# Side-chain replacements in a minibinder against an SGNH/GDSL hydrolase

The target was an SGNH/GDSL hydrolase family protein from Micromonosporaceae.

Target sequence: MTTFPCAGDDEARDFCDEVADEMVRAFGISRAEAVARVNRQWSEPATPGDDVPRVLIVGDSLIYHDEPTDWATGIYYGYQGRWWDPATERKPLPPPEQQPAVPVNPRILDA

Starting binder: MKEKLYEILKSGDDDLMEEINNLILKVKDPQDREALMILFRQAIKIIQSDLSPEEKEEKIMKAIDEFAEYGVNLEELFDFLNQ

The predicted pose of the binder on its target:
Amino acid sequence: MTTFPCAGDDEARDFCDEVADEMVRAFGISRAEAVARVNRQWSEPATPGDDVPRVLIVGDSLIYHDEPTDWATGIYYGYQGRWWDPATERKPLPPPEQQPAVPVNPRILDA
Amino acid sequence: MKEKLYEILKSGDDDLMEEINNLILKVKDPQDREALMILFRQAIKIIQSDLSPEEKEEKIMKAIDEFAEYGVNLEELFDFLNQ
């Protein structure tokens, strides 16, 4: 199962995991919500109906030029308004519609 | 052009910074948009740091050059700065 369609190699997947984990830690949201927020930022196609992630992270990418903490904060709140001003009251972006990251374990439903 | 961006950031003119931010959010190519936002965030972090003014200028100019070397399209930003 591909958790992050935007991640084109193992390094990119590990980075996306780190961003999601940082959102969980910093904002207390579920991992499923954090994954959905990363994917809304990078994996949703730029054109509706397209199969291609908006951003593909592979090899040496400028995406790594920010730290996971910075990405987690930016993805969670968005970049509308004067986000650089500490007096700005930032509101989280609305949560995306979430998808399960792992399959349901069939053993739990034993008859 | 990079000098103009640096001057705006150094001045702390929030109206001009907000115009730059809005321009970046409207960039059509998603990879360029993400790259320009990274550059803008890095530049703001540098300006807000405890570095000397000379170190801030040097780091911001280097960051702009590095992003241009990656092939980021800076034309829309620079066109705005020249208005």
């Amino acid at each position: 199962m591909t958790t992050f369609p935007c991640a084109g190699d193992d390094e990119a997947r590990d980075f996306c995991d780190e961003v999601a984990d940082e959102m969980v830690r910093a904002f207390g949201i579920s991992r499923a919500e954090a994954v959905a927020r990363v994917n809304r930022q990078w994996s949703e196609p730029a054109t509706p109906g397209d199969d291609v992630p908006r951003v593909l992270i592979v090899g040496d990418s400028l995406i790594y030029h920010d730290e996971p903490t910075d990405w987690a904060t930016g993805i969670y709140y968005g970049y509308q308004g004067r986000w650089w001003d500490p007096a700005t009251e930032r509101k989280p972006l609305p949560p995306p519609e979430q998808q399960p990251a792992v399959p349901v374990n069939p053993r739990i439903l034993d008859a | 052009m990079k000098e103009k961006l640096y001057e705006i950031l150094k001045s702390g003119d929030d109206d001009l910074m907000e115009e730059i931010n809005n321009l970046i959010l409207k960039v059509k190519d998603p990879q360029d948009r993400e790259a320009l936002m990274i550059l803008f965030r890095q530049a703001i972090k540098i300006i807000q740091s405890d570095l000397s003014p000379e170190e801030k200028e040097e780091k911001i100019m280097k960051a702009i050059d590095e992003f241009a070397e990656y092939g980021v399209n800076l034309e829309e930003l620079f066109d705005f700065l020249n208005q």

All structures and binding outcomes here were computed, with no measured affinities behind them.

## Helix 3 and the target's Asp66

The first mutant changed the binder's glutamate 18 to alanine, arginine 33 to valine and arginine 41 to valine, which rendered it a less potent binder in the prediction. Glu18 had formed a salt bridge with target Arg82, while Arg41 had paired with target Asp66 and lain against Trp71, Tyr79 and Trp83. The short replacements reached only target Trp84 and Trp83, respectively. Those losses probably outweighed any relief from removing Arg33's charge near target Arg54.

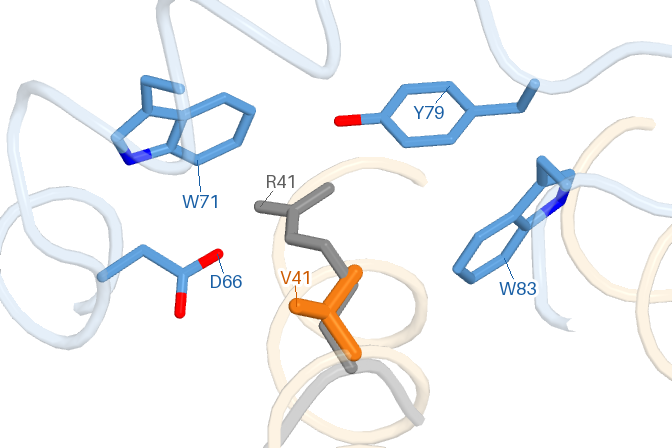
Arginine 41 to valine beside target Asp66, Trp71, Tyr79 and Trp83, with the old side chain gray, the new one orange and target residues blue. Throughout, dashed lines are the polar contacts of just the one model drawn; the text goes by what most predictions agree on, which may be fewer bonds.

Between the running best, still the starting design, and a mutant with arginine 41 to glutamate and glutamine 42 to lysine, neither was the better predicted binder. Glu41 kept contact with target Trp83 but sat near the acidic Asp66 and Asp70, and Lys42 lost glutamine's hydrogen bond to the target's His65 backbone. The contacts did not explain why this was tolerated.

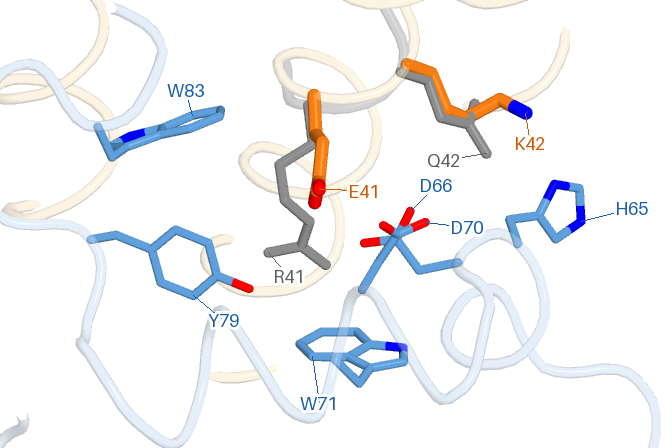
Arginine 41 to glutamate and glutamine 42 to lysine near target His65, Asp66, Asp70 and Trp83.

## Position 14 and helix 4

The computed binding call for aspartate 14 to phenylalanine with glutamine 48 to leucine was no change. Phe14 traded a salt bridge to target Arg82 and a hydrogen bond to Trp84 for packing, and removed a negative charge beside target Asp85. These effects may have cancelled. Gln48 had only grazed the target.

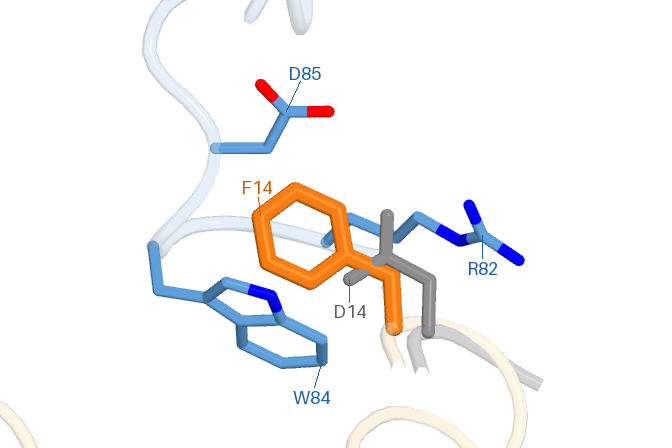
Aspartate 14 to phenylalanine beside target Arg82, Trp84 and Asp85.

For aspartate 14 to asparagine, glutamate 66 to tyrosine and tyrosine 70 to arginine, the predicted outcome for target engagement was an improvement. Neutral Asn14 gave up the salt bridge to target Arg82 but hydrogen-bonded to both Trp84 and Asp85, plausibly turning a repulsion into an attraction. On helix 4, Tyr66 added a hydrogen bond to target His65, and Arg70 formed a salt bridge with target Asp60, though later models lacked it. No replacement could be credited alone, and all three entered the running best.

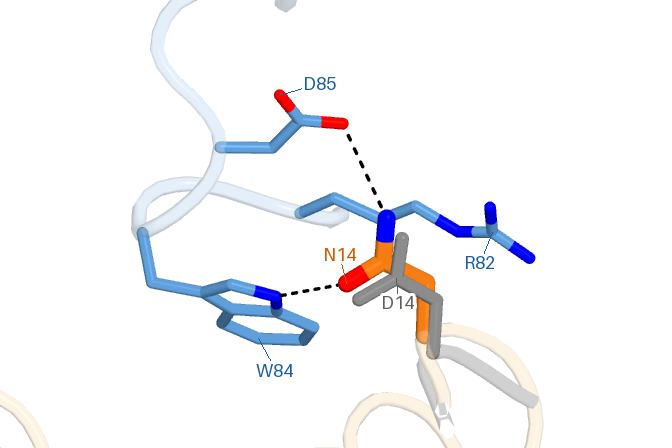
Aspartate 14 to asparagine beside target Arg82, Trp84 and Asp85.

## The middle of helix 3

Think of the next pair, arginine 41 to glutamate and methionine 61 to phenylalanine, as a predicted upgrade to binding. The contacts offered no good reason: Glu41 lost arginine's bonds to target Asp66 and Tyr79 and faced like charges, while Phe61 made no lasting target contact. Phe61 might have improved the binder's own packing, but it was never tested alone. Both were carried forward.

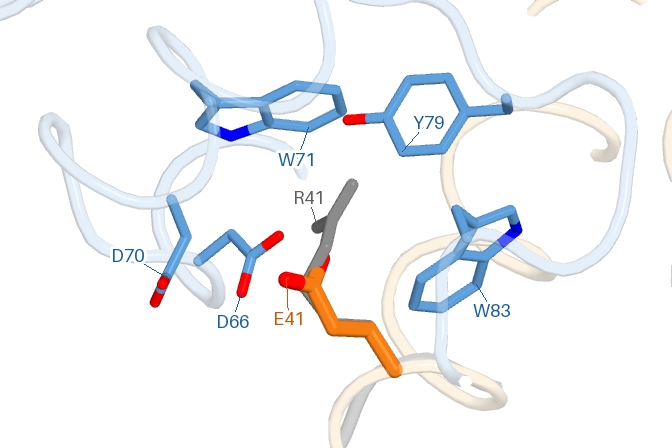
Arginine 41 to glutamate among target Asp66, Asp70, Tyr79 and Trp83.

Changing phenylalanine 40 to tyrosine, lysine 45 to arginine and phenylalanine 67 to arginine rendered the binder far less potent in the model. It docked differently, with position 40 moving from target Trp83 and Trp84 to Leu62, and position 45 leaving target Asp70 for Ala46, Val52 and Leu56. Arg67 ended up near target Arg54. Adding polarity where both phenylalanines had met hydrophobic side chains may have undermined the original arrangement.

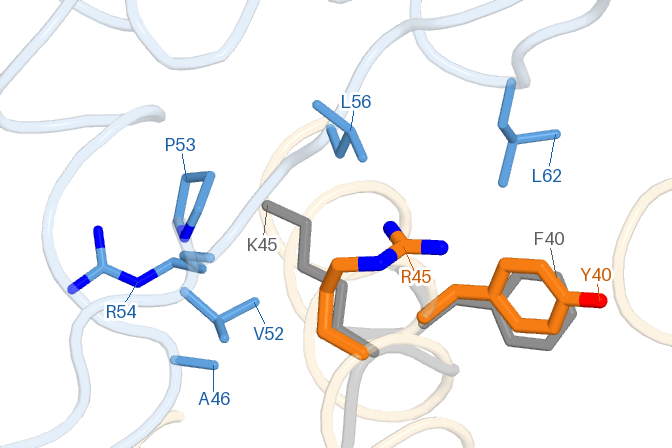
Lysine 45 to arginine and phenylalanine 40 to tyrosine near target Ala46, Val52, Leu56 and Leu62, with the old binder laid onto the mutant's pose.

## Helix 2 and the loop around target Trp84

Of the running best and a mutant with asparagine 21 to lysine and glutamate 41 to arginine, the better predicted binder was the running best. Asn21 had hydrogen-bonded to target Trp83 and the backbone of Tyr79 and Gly81. Of those bonds, lysine kept only the last, probably because it could not mimic a compact amide that both donates and accepts. Arg41 regained its salt bridge to target Asp66 without rescuing the mutant.

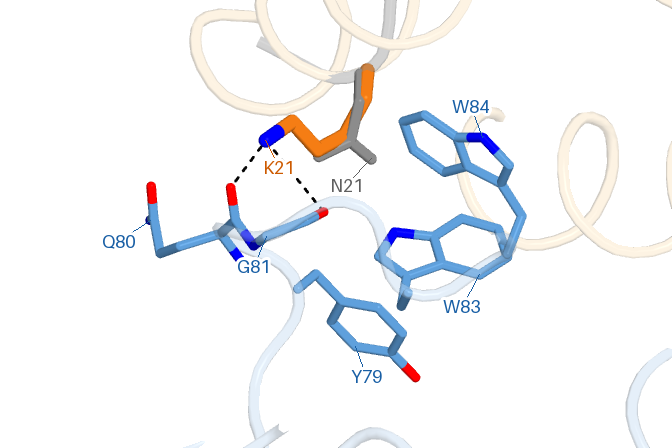
Asparagine 21 to lysine beside target Tyr79, Gly81, Trp83 and Trp84.

The modelled binding call for asparagine 14 to arginine with arginine 70 to methionine was a loss. Arg14 gained a salt bridge to target Asp85 but dropped the hydrogen bond to Trp84, and its charge may have suited neighbouring target Arg82 poorly. Met70 still rested on target Leu62, though without arginine's charge.

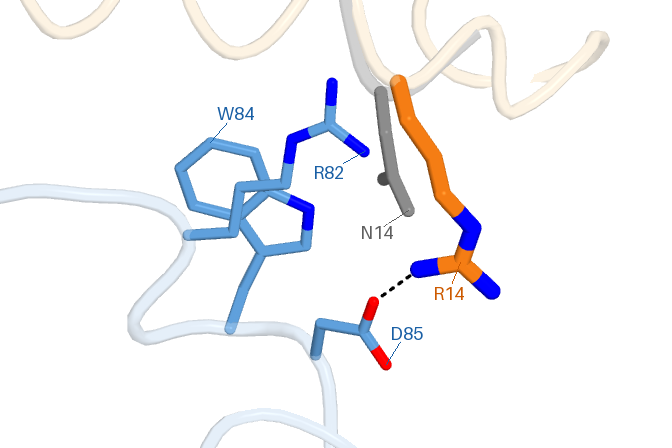
Asparagine 14 to arginine beside target Arg82, Trp84 and Asp85.

## Around target His65 and Asp66

The expected outcome of glutamate 41 to arginine, glutamine 48 to methionine and tyrosine 66 to glutamate was a loss of engagement. Arg41 recovered its bonds to target Asp66 and Tyr79, Met48 merely brushed target Trp84, and Glu66 still hydrogen-bonded to target His65. Binder Glu34 slipped off target Ile63, but little else in the contacts accounted for the decline.

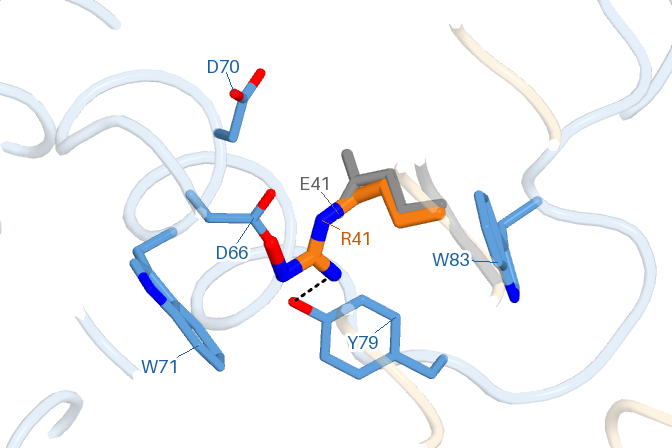
Glutamate 41 to arginine among target Asp66, Asp70, Tyr79 and Trp83.

Leucine 5 to phenylalanine with glutamine 42 to lysine can be thought of as neutral for predicted binding. Position 5, on helix 1, had no stable contact with the target, and this time Lys42 preserved the hydrogen bond to the target's His65 backbone. Neither replacement was kept.

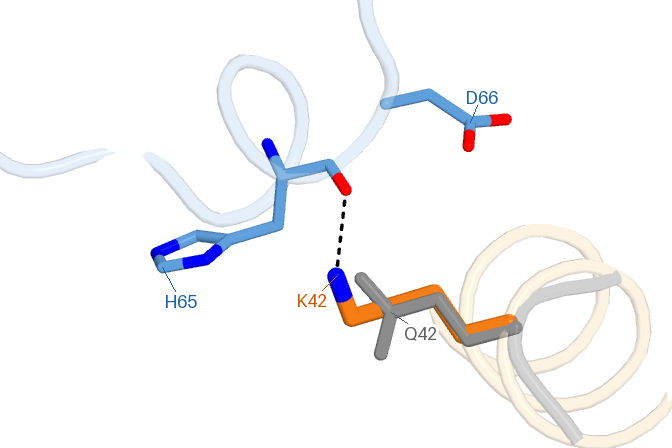
Glutamine 42 to lysine beside target His65 and Asp66.

Reverting glutamate 41 to arginine, tyrosine 66 to glutamate and arginine 70 to tyrosine made the binder far less potent by prediction. Arg41 bonded to target Asp66 and Tyr70 to target Asp60, but Glu66 hardly reached target His65, and binder Glu34 and Met37 lost their packing on target Ile63 and Trp83, respectively. Every mutant restoring Arg41 had fallen behind, which suggested a cost, although other replacements always came with it.

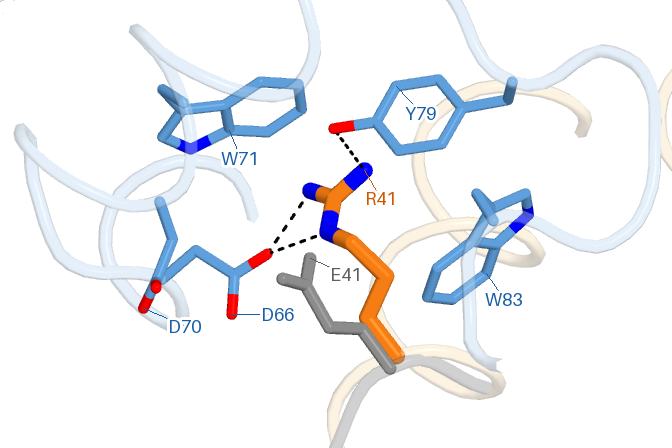
Glutamate 41 to arginine near target Asp66, Trp71, Tyr79 and Trp83.

## Along the length of helix 3

Between the running best and a mutant with leucine 25 to isoleucine, proline 30 to alanine and lysine 45 to glutamate, the running best was by far the better predicted binder. The mutant could not be placed reliably, so its contacts were unknown. Previously, Leu25 had touched target Tyr79 and Gln80, Pro30 had met target Arg54, and Lys45 had paired with target Asp70. The charge reversal was a plausible but unproven cause.

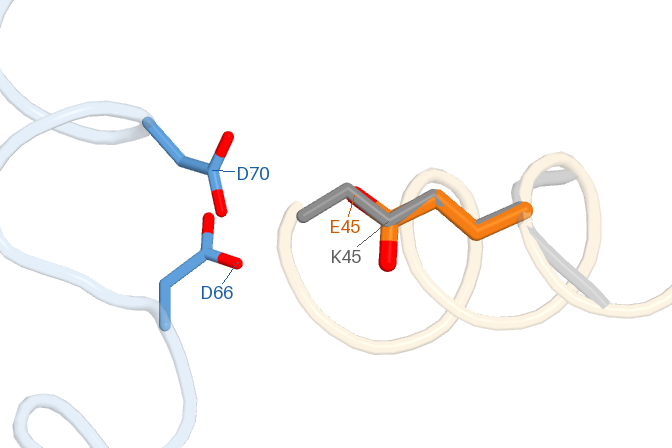
Lysine 45 to glutamate near target Asp66 and Asp70, with the mutant laid onto the earlier design's pose.

For glutamate 18 to aspartate, isoleucine 38 to methionine and glutamine 48 to alanine, the computed binding call was a large loss. Asp18 kept the salt bridge to target Arg82, and Met38 retained isoleucine's partners while adding target Leu62. Only Glu34's packing on target Ile63 and position 48's faint contact disappeared, leaving the size of the drop unexplained.

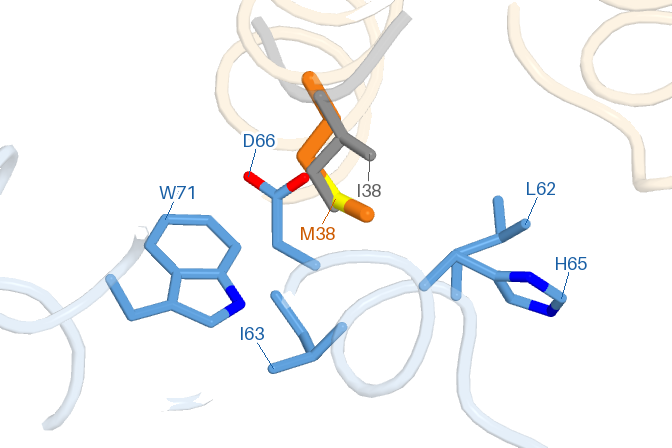
Isoleucine 38 to methionine among target Leu62, Ile63, His65, Asp66 and Trp71.

The predicted outcome of isoleucine 38 to valine, glutamate 41 to phenylalanine and lysine 45 to arginine was weaker engagement. Phe41 lay against target Asp66 and Trp83, and Arg45 still paired with target Asp70. However, the smaller Val38 no longer reached target Ile63, Glu34 left target Trp71, and Tyr66 lost its hydrogen bond to target His65, suggesting a looser fit.

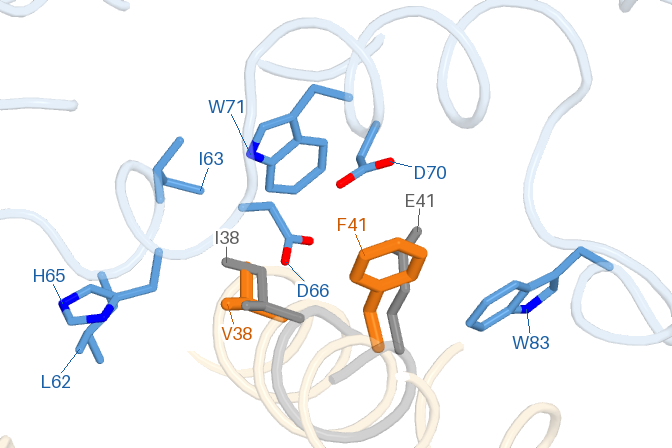
Isoleucine 38 to valine and glutamate 41 to phenylalanine near target Ile63, Asp66, Trp71 and Trp83.

## The start of helix 3

Think of glutamate 34 to alanine with methionine 37 to phenylalanine as a large downgrade to modelled binding. Glu34 had hydrogen-bonded to target Gln41 and Trp42, which alanine's methyl group could not do. Flexible Met37 had touched both target Tyr79 and Trp83, whereas the rigid ring met only Tyr79. Either loss could have mattered.

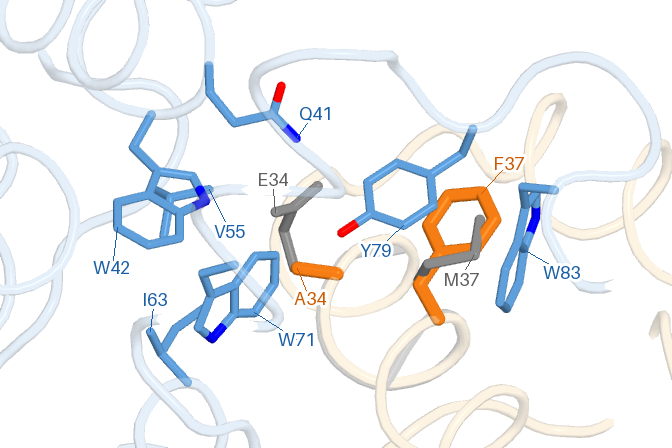
Glutamate 34 to alanine and methionine 37 to phenylalanine near target Gln41, Trp42, Tyr79 and Trp83.

Changing proline 30 to valine, glutamine 31 to valine and phenylalanine 40 to leucine left the binder less potent in the prediction. Val30 still met target Arg54, but Val31 lost glutamine's contact with target Val55 and its hydrogen bond to the Leu56 backbone. Leu40 touched target Trp83 but not Trp84, perhaps being too small to span both.

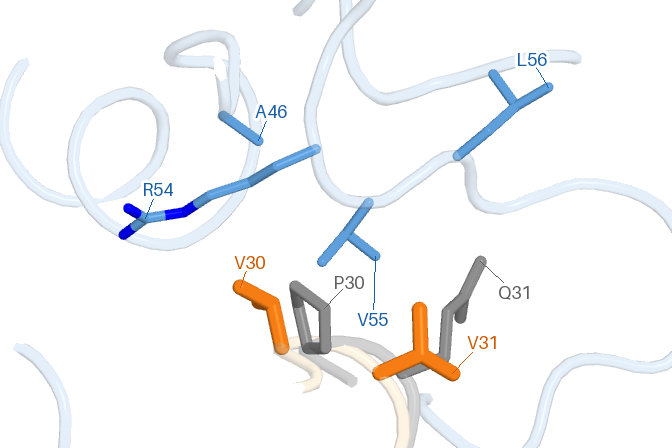
Proline 30 to valine and glutamine 31 to valine beside target Arg54, Val55 and Leu56.

## The whole interface

The best design was the fifth mutant, carrying Asn14, Glu41, Phe61, Tyr66 and Arg70. It was predicted to bind far better than the start, with a confidently modelled interface.

Final sequence: MKEKLYEILKSGDNDLMEEINNLILKVKDPQDREALMILFEQAIKIIQSDLSPEEKEEKIFKAIDYFAERGVNLEELFDFLNQ

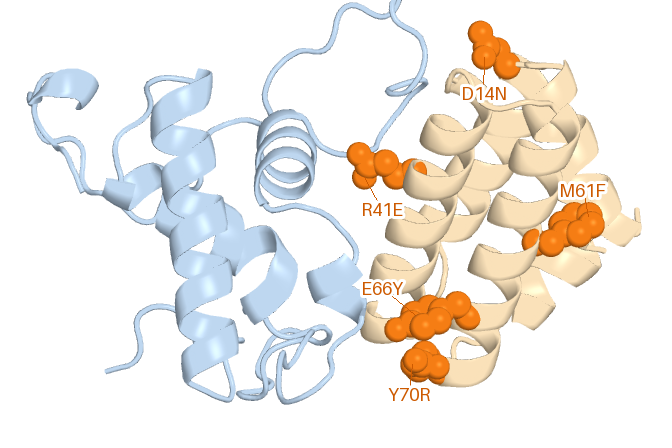
The final complex, with the target pale blue, the binder pale orange and side chains that differ from the start as orange spheres.

The predictions favored a binder that covered the target's Tyr79, Trp83 and Trp84 with hydrophobic Met37, Phe40 and Ile44, set Ile38 against target Ile63 and Trp71, and kept Phe67 on target Leu62. Around that core, they favored binder amides at 14, 21 and 31, glutamates at 18 and 34, Lys45 facing target Asp70, and Tyr66 with Arg70 on helix 4. Glu41, alongside Phe61, was preferred despite its acidic neighbours, so an extra salt bridge was a poor guide.

Because replacements always came in groups, these preferences remained inferences. The predictions disfavored combinations that reversed the charge at binder position 45, made 40 and 67 more polar, shortened 18 or 34, or reshaped 37, 38 or 40.